Q: How does a nanobody grip a site where greasy phenylalanine and isoleucine side chains lie among charged and polar groups that are comfortable in water? The target is a LytR/AlgR family response regulator transcription factor from Eubacteriales.

Target sequence: MIEIAVCDDDKFTVNYIVNTLTHISKKNNLYINIHTFTSGMEFISNYNPSKSYDIIFLDILLDSLNGIDIAKHIRENNDITKIIFISSSSEYILDGYDVEASNYLIKPLDYEKLNKVFIKAIKSLYNTNSKLLKINQGSKTITLPLSKVLYFEVYNRKVIAILDNSTIEFYSRLSDIEVLISNYNFVRCHRSYLVNVCKISQLSSSEITLNNFAKIPIGKKYINNVENAFFKFIDSI

Starting nanobody: QLQLVESGGGLVQAGGSMRLSCAASRNIDDYVMGWHRQAPGKQRELVAKIFRRYTDYADSVKGRFTISRDNTKNTVYLQMNSLKVEDTAVYYCAAVEGLEGPKYWGQGTQVTVSS

In silico complex, binder last:
Amino acid sequence: MIEIAVCDDDKFTVNYIVNTLTHISKKNNLYINIHTFTSGMEFISNYNPSKSYDIIFLDILLDSLNGIDIAKHIRENNDITKIIFISSSSEYILDGYDVEASNYLIKPLDYEKLNKVFIKAIKSLYNTNSKLLKINQGSKTITLPLSKVLYFEVYNRKVIAILDNSTIEFYSRLSDIEVLISNYNFVRCHRSYLVNVCKISQLSSSEITLNNFAKIPIGKKYINNVENAFFKFIDSI
Amino acid sequence: QLQLVESGGGLVQAGGSMRLSCAASRNIDDYVMGWHRQAPGKQRELVAKIFRRYTDYADSVKGRFTISRDNTKNTVYLQMNSLKVEDTAVYYCAAVEGLEGPKYWGQGTQVTVSS
């Protein structure tokens, strides 16, 4: 689930962004949850740095607060949320760079501008390379944000992606998924399991405990790979 | 909660050796343990880390410092050889089980290297 905030004191702009992002998400099979705010004070009063958004669409000229100042507050709390500014003017582009904004949109907004920026933000959400896994299943494409996946498992000739609040199944081989996402901190821990190293809360000699308390077995031939991946991931201890 | 207590710091002459200890309140086998240091006016920096048989070191101490552990004593050690004045700092023991879990710190021990 991609958590998105939209903050703009113009209700028509908020509605346009929500409707457009919803359409883009359906077309690309993205699972999004959109939170709307019509004032900077409403946004700040609901802001929780320990439960940050993935993407924020933020108007710069708000009635009560400057959007640049809100972004500075977010960054002061070590929040790496992707921020996309919206403005009627190019005047604040350098200020947007200073708060490490992902993009800067000049009004008027349209589908193509929002689609380009939104998809780019999703790609950059997970690092310099795409963290989106695209899966074609007949006439539709499933797009998975890898940072939301806890693990993949094989069951009944399908791969099942386990997320915090949902599961997504598709036809594939686990080895093919492993190769596709080899640069995104996933490790094969069992012939039937591929685990997001970022989601490990405890690593014992025989099993992995994930942040959702799921327990995943470690096959004997995989233990060294799991330990090495975990140790390298905790580089910033 | 995991508690960490450092010991072994003090004054040492340049070129000398010193061993720091970090005693943990429970078994450490499932923790990534590390030593950090903070010199006056500088940011805290990772010196060394250990997870089971895996070790890694900051470039500035590589070849001079050795991190090790004794699981039966729930203790992590930092052997510091060929000490330099620039190694003067407060040294802190740290532990984590995973990225999103709590990070535990000791209170620190002062190491002073005199010329």

A: It has to cover the nonpolar surface while finding partners for any polar groups it buries. Every structure and effect here is computed, by comparing how predicted interfaces rate, and none is measured. Each round mutates the best design so far, called the template, and numbering is sequential along each chain rather than by an antibody scheme.

Q: What does p.Asp56Tyr do in the binder's CDR2?

A: It makes the modelled interaction much weaker. Asp56 rests against target Phe231, and with tyrosine there is no reliable placement of the binder. Two aromatic rings can pair well, but this one may lack room.

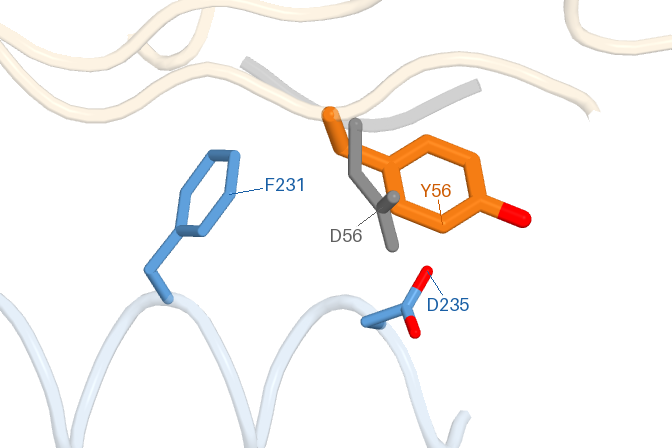
The p.Asp56Tyr site with target Phe231 and Asp235, showing the old side chain in gray, the new in orange and target residues in blue. In every panel, a dashed line is a polar contact in that particular model; the text follows the consensus of the predictions, so the two can differ.

Q: And p.Val32Leu, in CDR1?

A: The modelled interaction weakens sharply. Val32 nestles among target Phe230, Phe231, Ile234 and Ile237, whereas the leucine variant has no dependable pose. Leucine is also hydrophobic, so its extra length and different branching are the likely trouble.

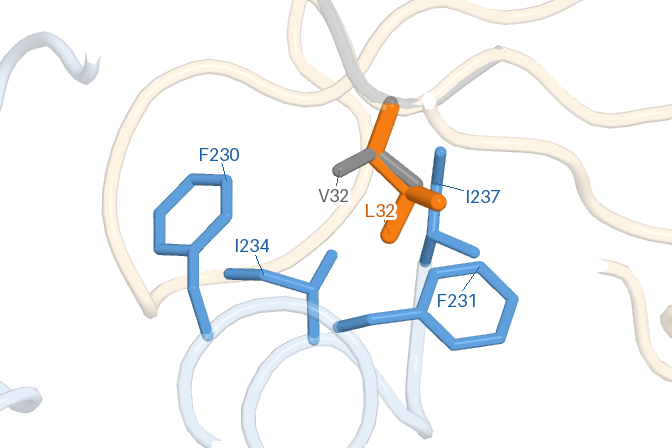
The p.Val32Leu variant overlaid on the earlier pose, with target Phe230, Phe231, Ile234 and Ile237.

Q: What about the same exchange in CDR3, p.Val96Leu?

A: This also gives a far weaker predicted interaction. Val96 lies against target Ile237, and with leucine the docking becomes uncertain. The space beside that terminal residue may suit only a compact side chain.

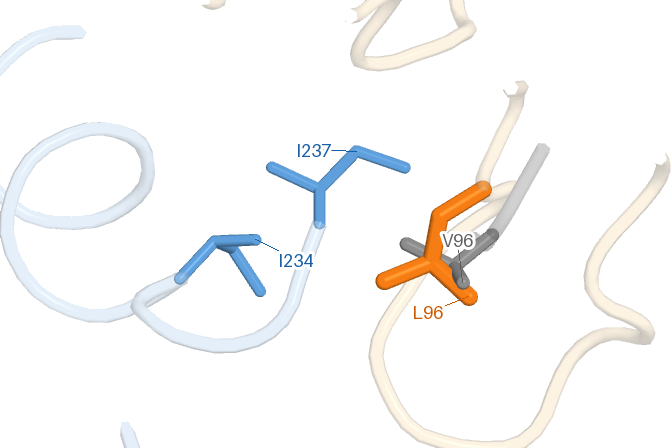
The p.Val96Leu site with target Ile234 and Ile237.

Q: How does p.Asp30Asn fare in CDR1?

A: The modelled interaction gets weaker. Asp30 hydrogen-bonds to target Gln202, and the asparagine variant cannot be placed with confidence. Asparagine has a similar shape but no charge, so it may be a poorer acceptor for that bond in this template.

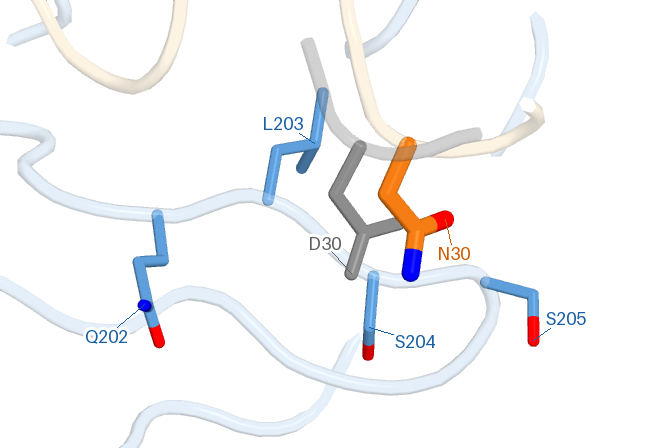
The p.Asp30Asn site with target Gln202, Leu203, Ser204 and Ser205.

Q: What comes of reversing a CDR3 charge with p.Glu97Lys?

A: Predicted strength stays about level, so the template keeps glutamate. Glu97 only grazes target Ser201, Gln202 and Phe230. Lysine settles against Gln202, and binder Leu99 gains contact with target Cys198 and Ile234, but these additions bring no clear benefit.

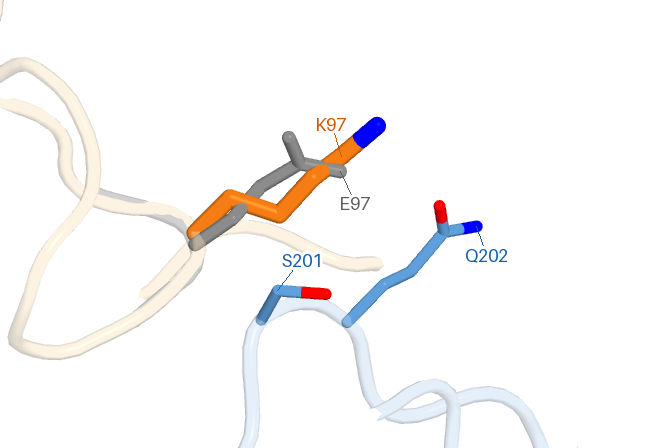
The p.Glu97Lys site with target Ser201 and Gln202.

Q: What happens with p.Gly34Glu, in CDR1?

A: The modelled interaction becomes much weaker. Gly34 just brushes target Ile237, and no trustworthy pose emerges with glutamate. Glycine may be leaving necessary space, which glutamate would fill with bulk and charge beside a nonpolar side chain.

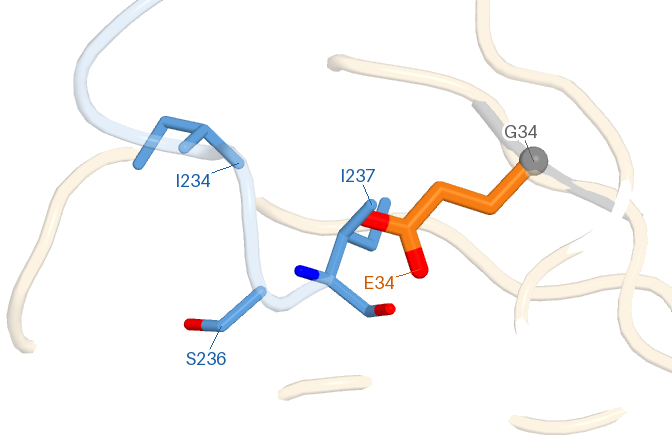
The p.Gly34Glu variant overlaid on the earlier pose, with target Ile234, Ser236 and Ile237.

Q: And p.Tyr54Met, in CDR2?

A: There is little change in the modelled interaction, and the template stands. Methionine covers target Glu227, Asn228 and Phe231 as tyrosine does, suggesting that the ring and hydroxyl are dispensable. Elsewhere, target Ile237 loses its packing with binder Val32 and Lys103 and its backbone hydrogen bond with binder His36.

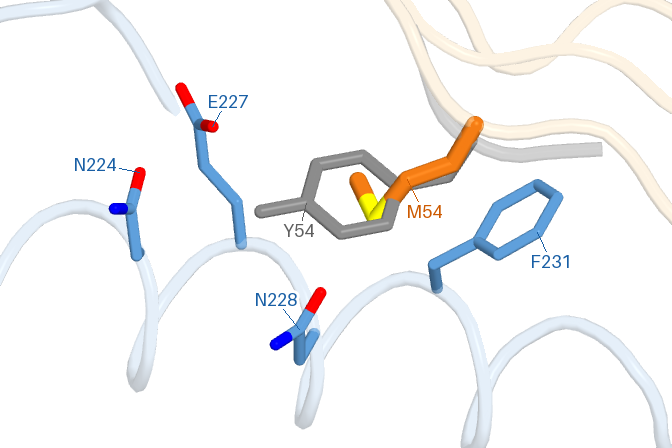
The p.Tyr54Met site with target Asn224, Glu227, Asn228 and Phe231.

Q: What does p.Phe51Trp do in that loop?

A: It greatly weakens the predicted interaction. Phe51 fits against target Leu203, Glu227, Phe230 and Phe231, while tryptophan leaves the complex without a convincing arrangement. Its double ring is probably too large for this spot.

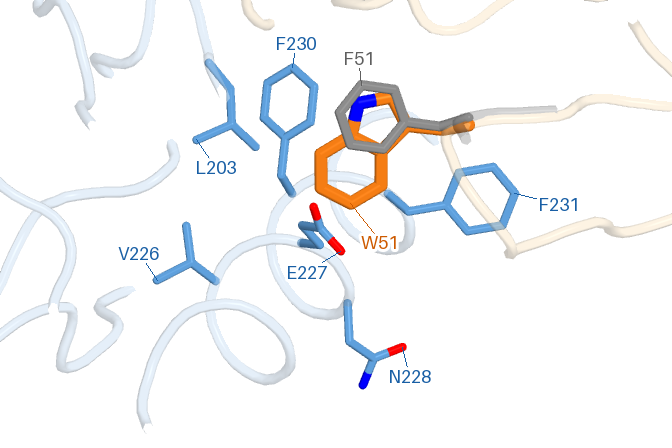
The p.Phe51Trp variant overlaid on the earlier pose, with target residues including Leu203, Glu227, Phe230 and Phe231.

Q: How about p.Val32Arg, in CDR1?

A: The modelled interaction is far weaker. Valine's fit among target Phe230, Phe231, Ile234 and Ile237 gives way to an uncertain pose. Burying a charge there should be costly, although the leucine result suggests that size alone could be enough.

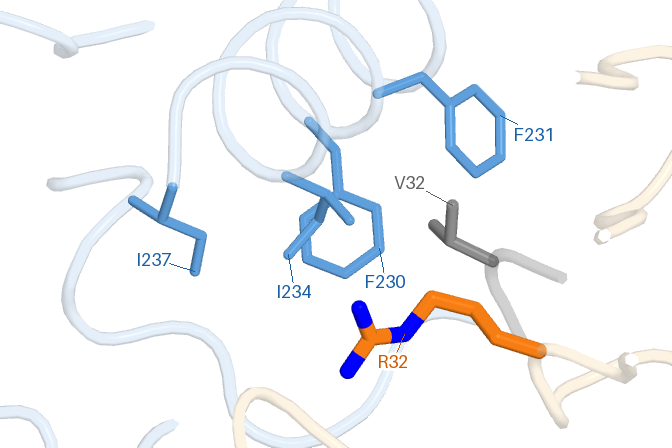
The p.Val32Arg site with target Phe230, Phe231, Ile234 and Ile237.

Q: What follows from p.Asp30Pro?

A: A much weaker modelled interaction. Proline's side chain cannot make aspartate's hydrogen bond to target Gln202, and its ring may force an awkward bend in CDR1. With no reliable pose, those explanations cannot be separated.

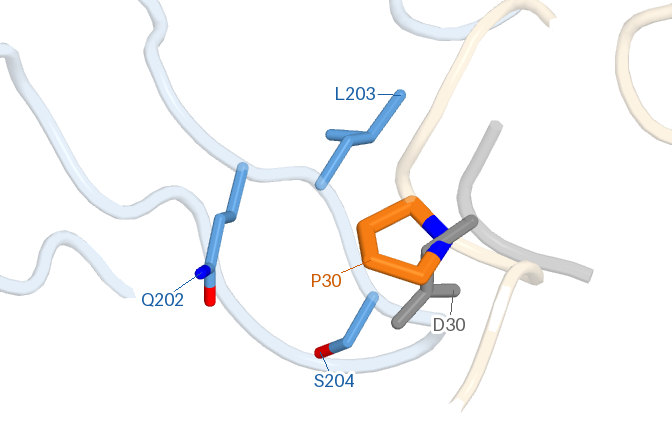
The p.Asp30Pro site with target Gln202, Leu203 and Ser204.

Q: And p.Tyr54Leu, in CDR2?

A: The modelled interaction gets much stronger, and this variant becomes the template. Leucine meets the same target residues as tyrosine, Glu227, Asn228 and Phe231, while binder Arg53 now also leans against target Asn224.

Methionine reaches those same partners without a gain, so the contacts alone do not explain the result. Perhaps leucine fits the helix surface better than a broad ring does, while giving up less freedom than a flexible methionine.

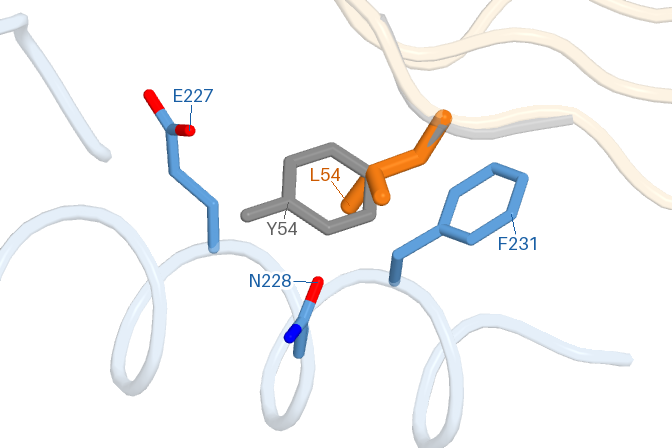
The p.Tyr54Leu site with target Glu227, Asn228 and Phe231, the old binder overlaid on the new pose.

Q: What does p.Leu99Pro do in CDR3?

A: It strengthens the modelled interaction and joins Leu54 in the template. Leu99 contacts target Phe233, and proline keeps that partner while adding Cys198 and Ile234. Leucine also reaches those residues in the p.Glu97Lys round without a net gain, so proline's advantage may include stiffening the loop in a suitable shape.

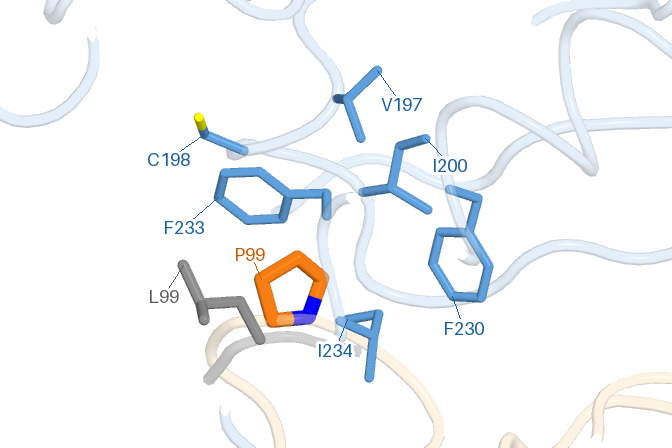
The p.Leu99Pro site with target residues including Cys198, Phe233 and Ile234.

Q: How does p.Asp30Asn behave on this template?

A: The predicted interaction is essentially unchanged, and aspartate stays. Here either residue only skims target Gln202, Leu203 and Ser204. There is no hydrogen bond to lose, which may be why a mutation that was harmful earlier is now neutral.

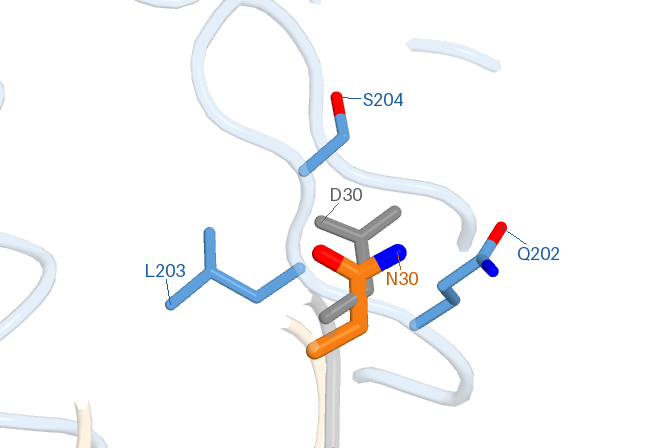
The p.Asp30Asn site with target Gln202, Leu203 and Ser204.

Q: What about p.Phe51Val, in CDR2?

A: The modelled interaction gets far weaker. The binder has no dependable placement, and valine is probably too short to span target Leu203, Glu227, Phe230 and Phe231 as phenylalanine does. Together with the tryptophan round, this suggests a space closely matched to a single ring.

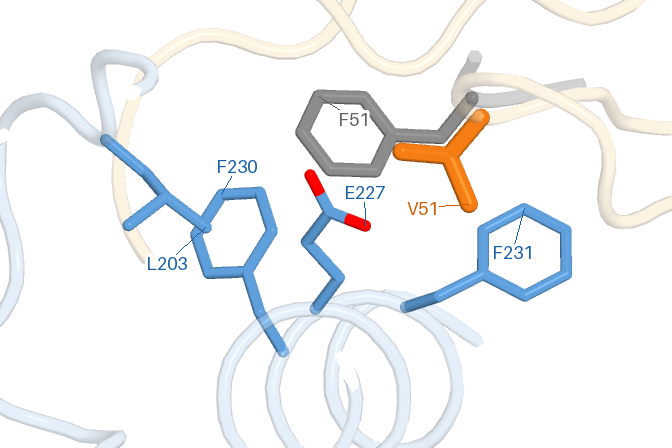
The p.Phe51Val variant overlaid on the earlier pose, with target Leu203, Glu227, Phe230 and Phe231.

Q: And p.Gly101Thr, in CDR3?

A: The modelled interaction grows stronger, so threonine is carried forward. Gly101 has no consistent target partner, whereas threonine rests on target Ser201. Binder Asp30 also comes to lie against target Gln202 and Ser204. A small polar side chain plausibly suits this polar strand, and replacing glycine may steady the loop.

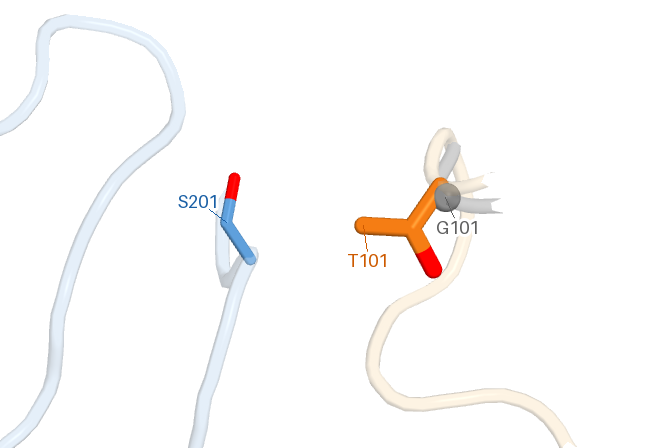
The p.Gly101Thr site with target Ser201.

Q: What happens on restoring leucine with p.Pro99Leu?

A: The predicted interaction weakens, and the template keeps proline. Leucine holds on to target Phe233 but gives up Cys198 and Ile234, and binder Glu97 loses its packing against target Gln202. Proline's benefit therefore appears both with and without Thr101.

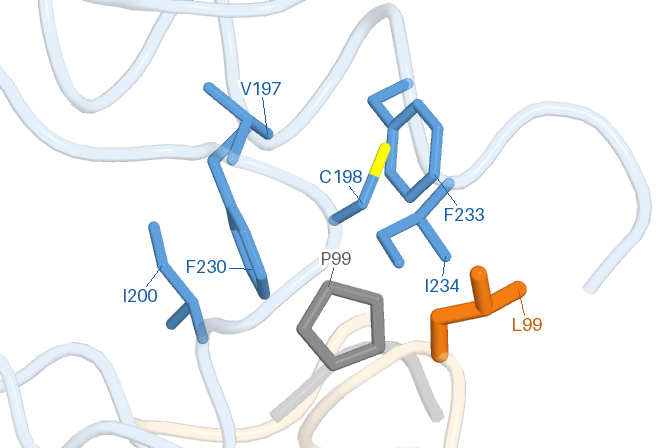
The p.Pro99Leu site with target residues including Cys198, Phe233 and Ile234.

Q: How does p.Ile50Tyr fare in CDR2?

A: The modelled interaction holds about steady, and the mutation is not kept. Both side chains make only glancing contact with target Phe231, so the added bulk probably lies outside the interface.

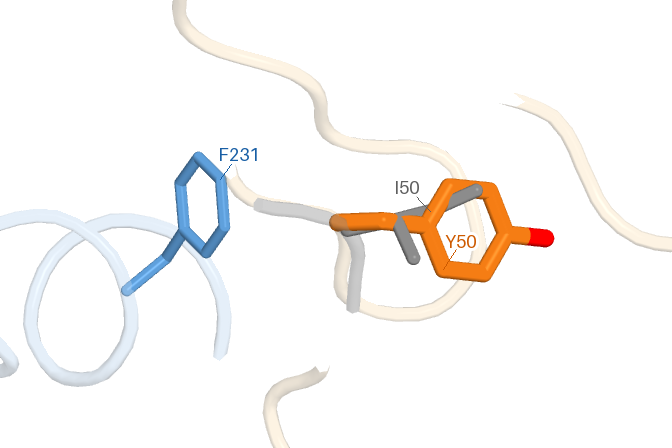
The p.Ile50Tyr site with target Phe231.

Q: Which design comes out best overall?

A: The one carrying p.Tyr54Leu+p.Leu99Pro+p.Gly101Thr. Its modelled interaction is much stronger than that of the starting nanobody, and its interface is predicted with confidence.

Final nanobody: QLQLVESGGGLVQAGGSMRLSCAASRNIDDYVMGWHRQAPGKQRELVAKIFRRLTDYADSVKGRFTISRDNTKNTVYLQMNSLKVEDTAVYYCAAVEGPETPKYWGQGTQVTVSS

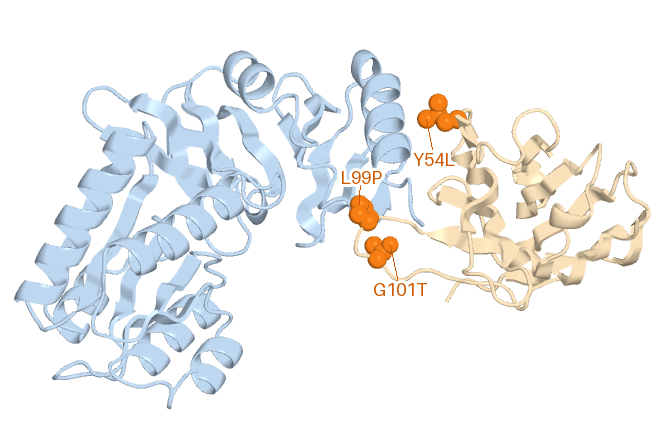
The whole final complex, with the target in pale blue, the binder in pale orange and binder Leu54, Pro99 and Thr101 as orange spheres.

Q: What does this target want from a binder?

A: The predictions favor closely sized nonpolar side chains around target Phe230, Phe231, Ile234 and Ile237. On the binder, that means compact valines at 32 and 96, phenylalanine at 51 and leucine at 54, with glycine leaving room at 34. In CDR3 they favor Pro99 against target Cys198, Phe233 and Ile234, and the small, polar Thr101 beside target Ser201.

Polar contacts surround this core in the model. Binder Lys49 hydrogen-bonds to the target backbone at Phe231 and Ile234, and binder Lys103 does so at Ser236 and Ile237. Binder Arg52 and Arg53 form salt bridges with target Glu227, and binder Glu100 hydrogen-bonds to target Asn211, though no round tests these positions. Aspartate is the safest choice at binder position 30, facing target Gln202.

The predictions argue against longer side chains at binder positions 32 and 96, glutamate at 34, a larger or smaller residue at 51, tyrosine at 56 and proline at 30. They favor a close fit to the hydrophobic patch over extra bulk against it.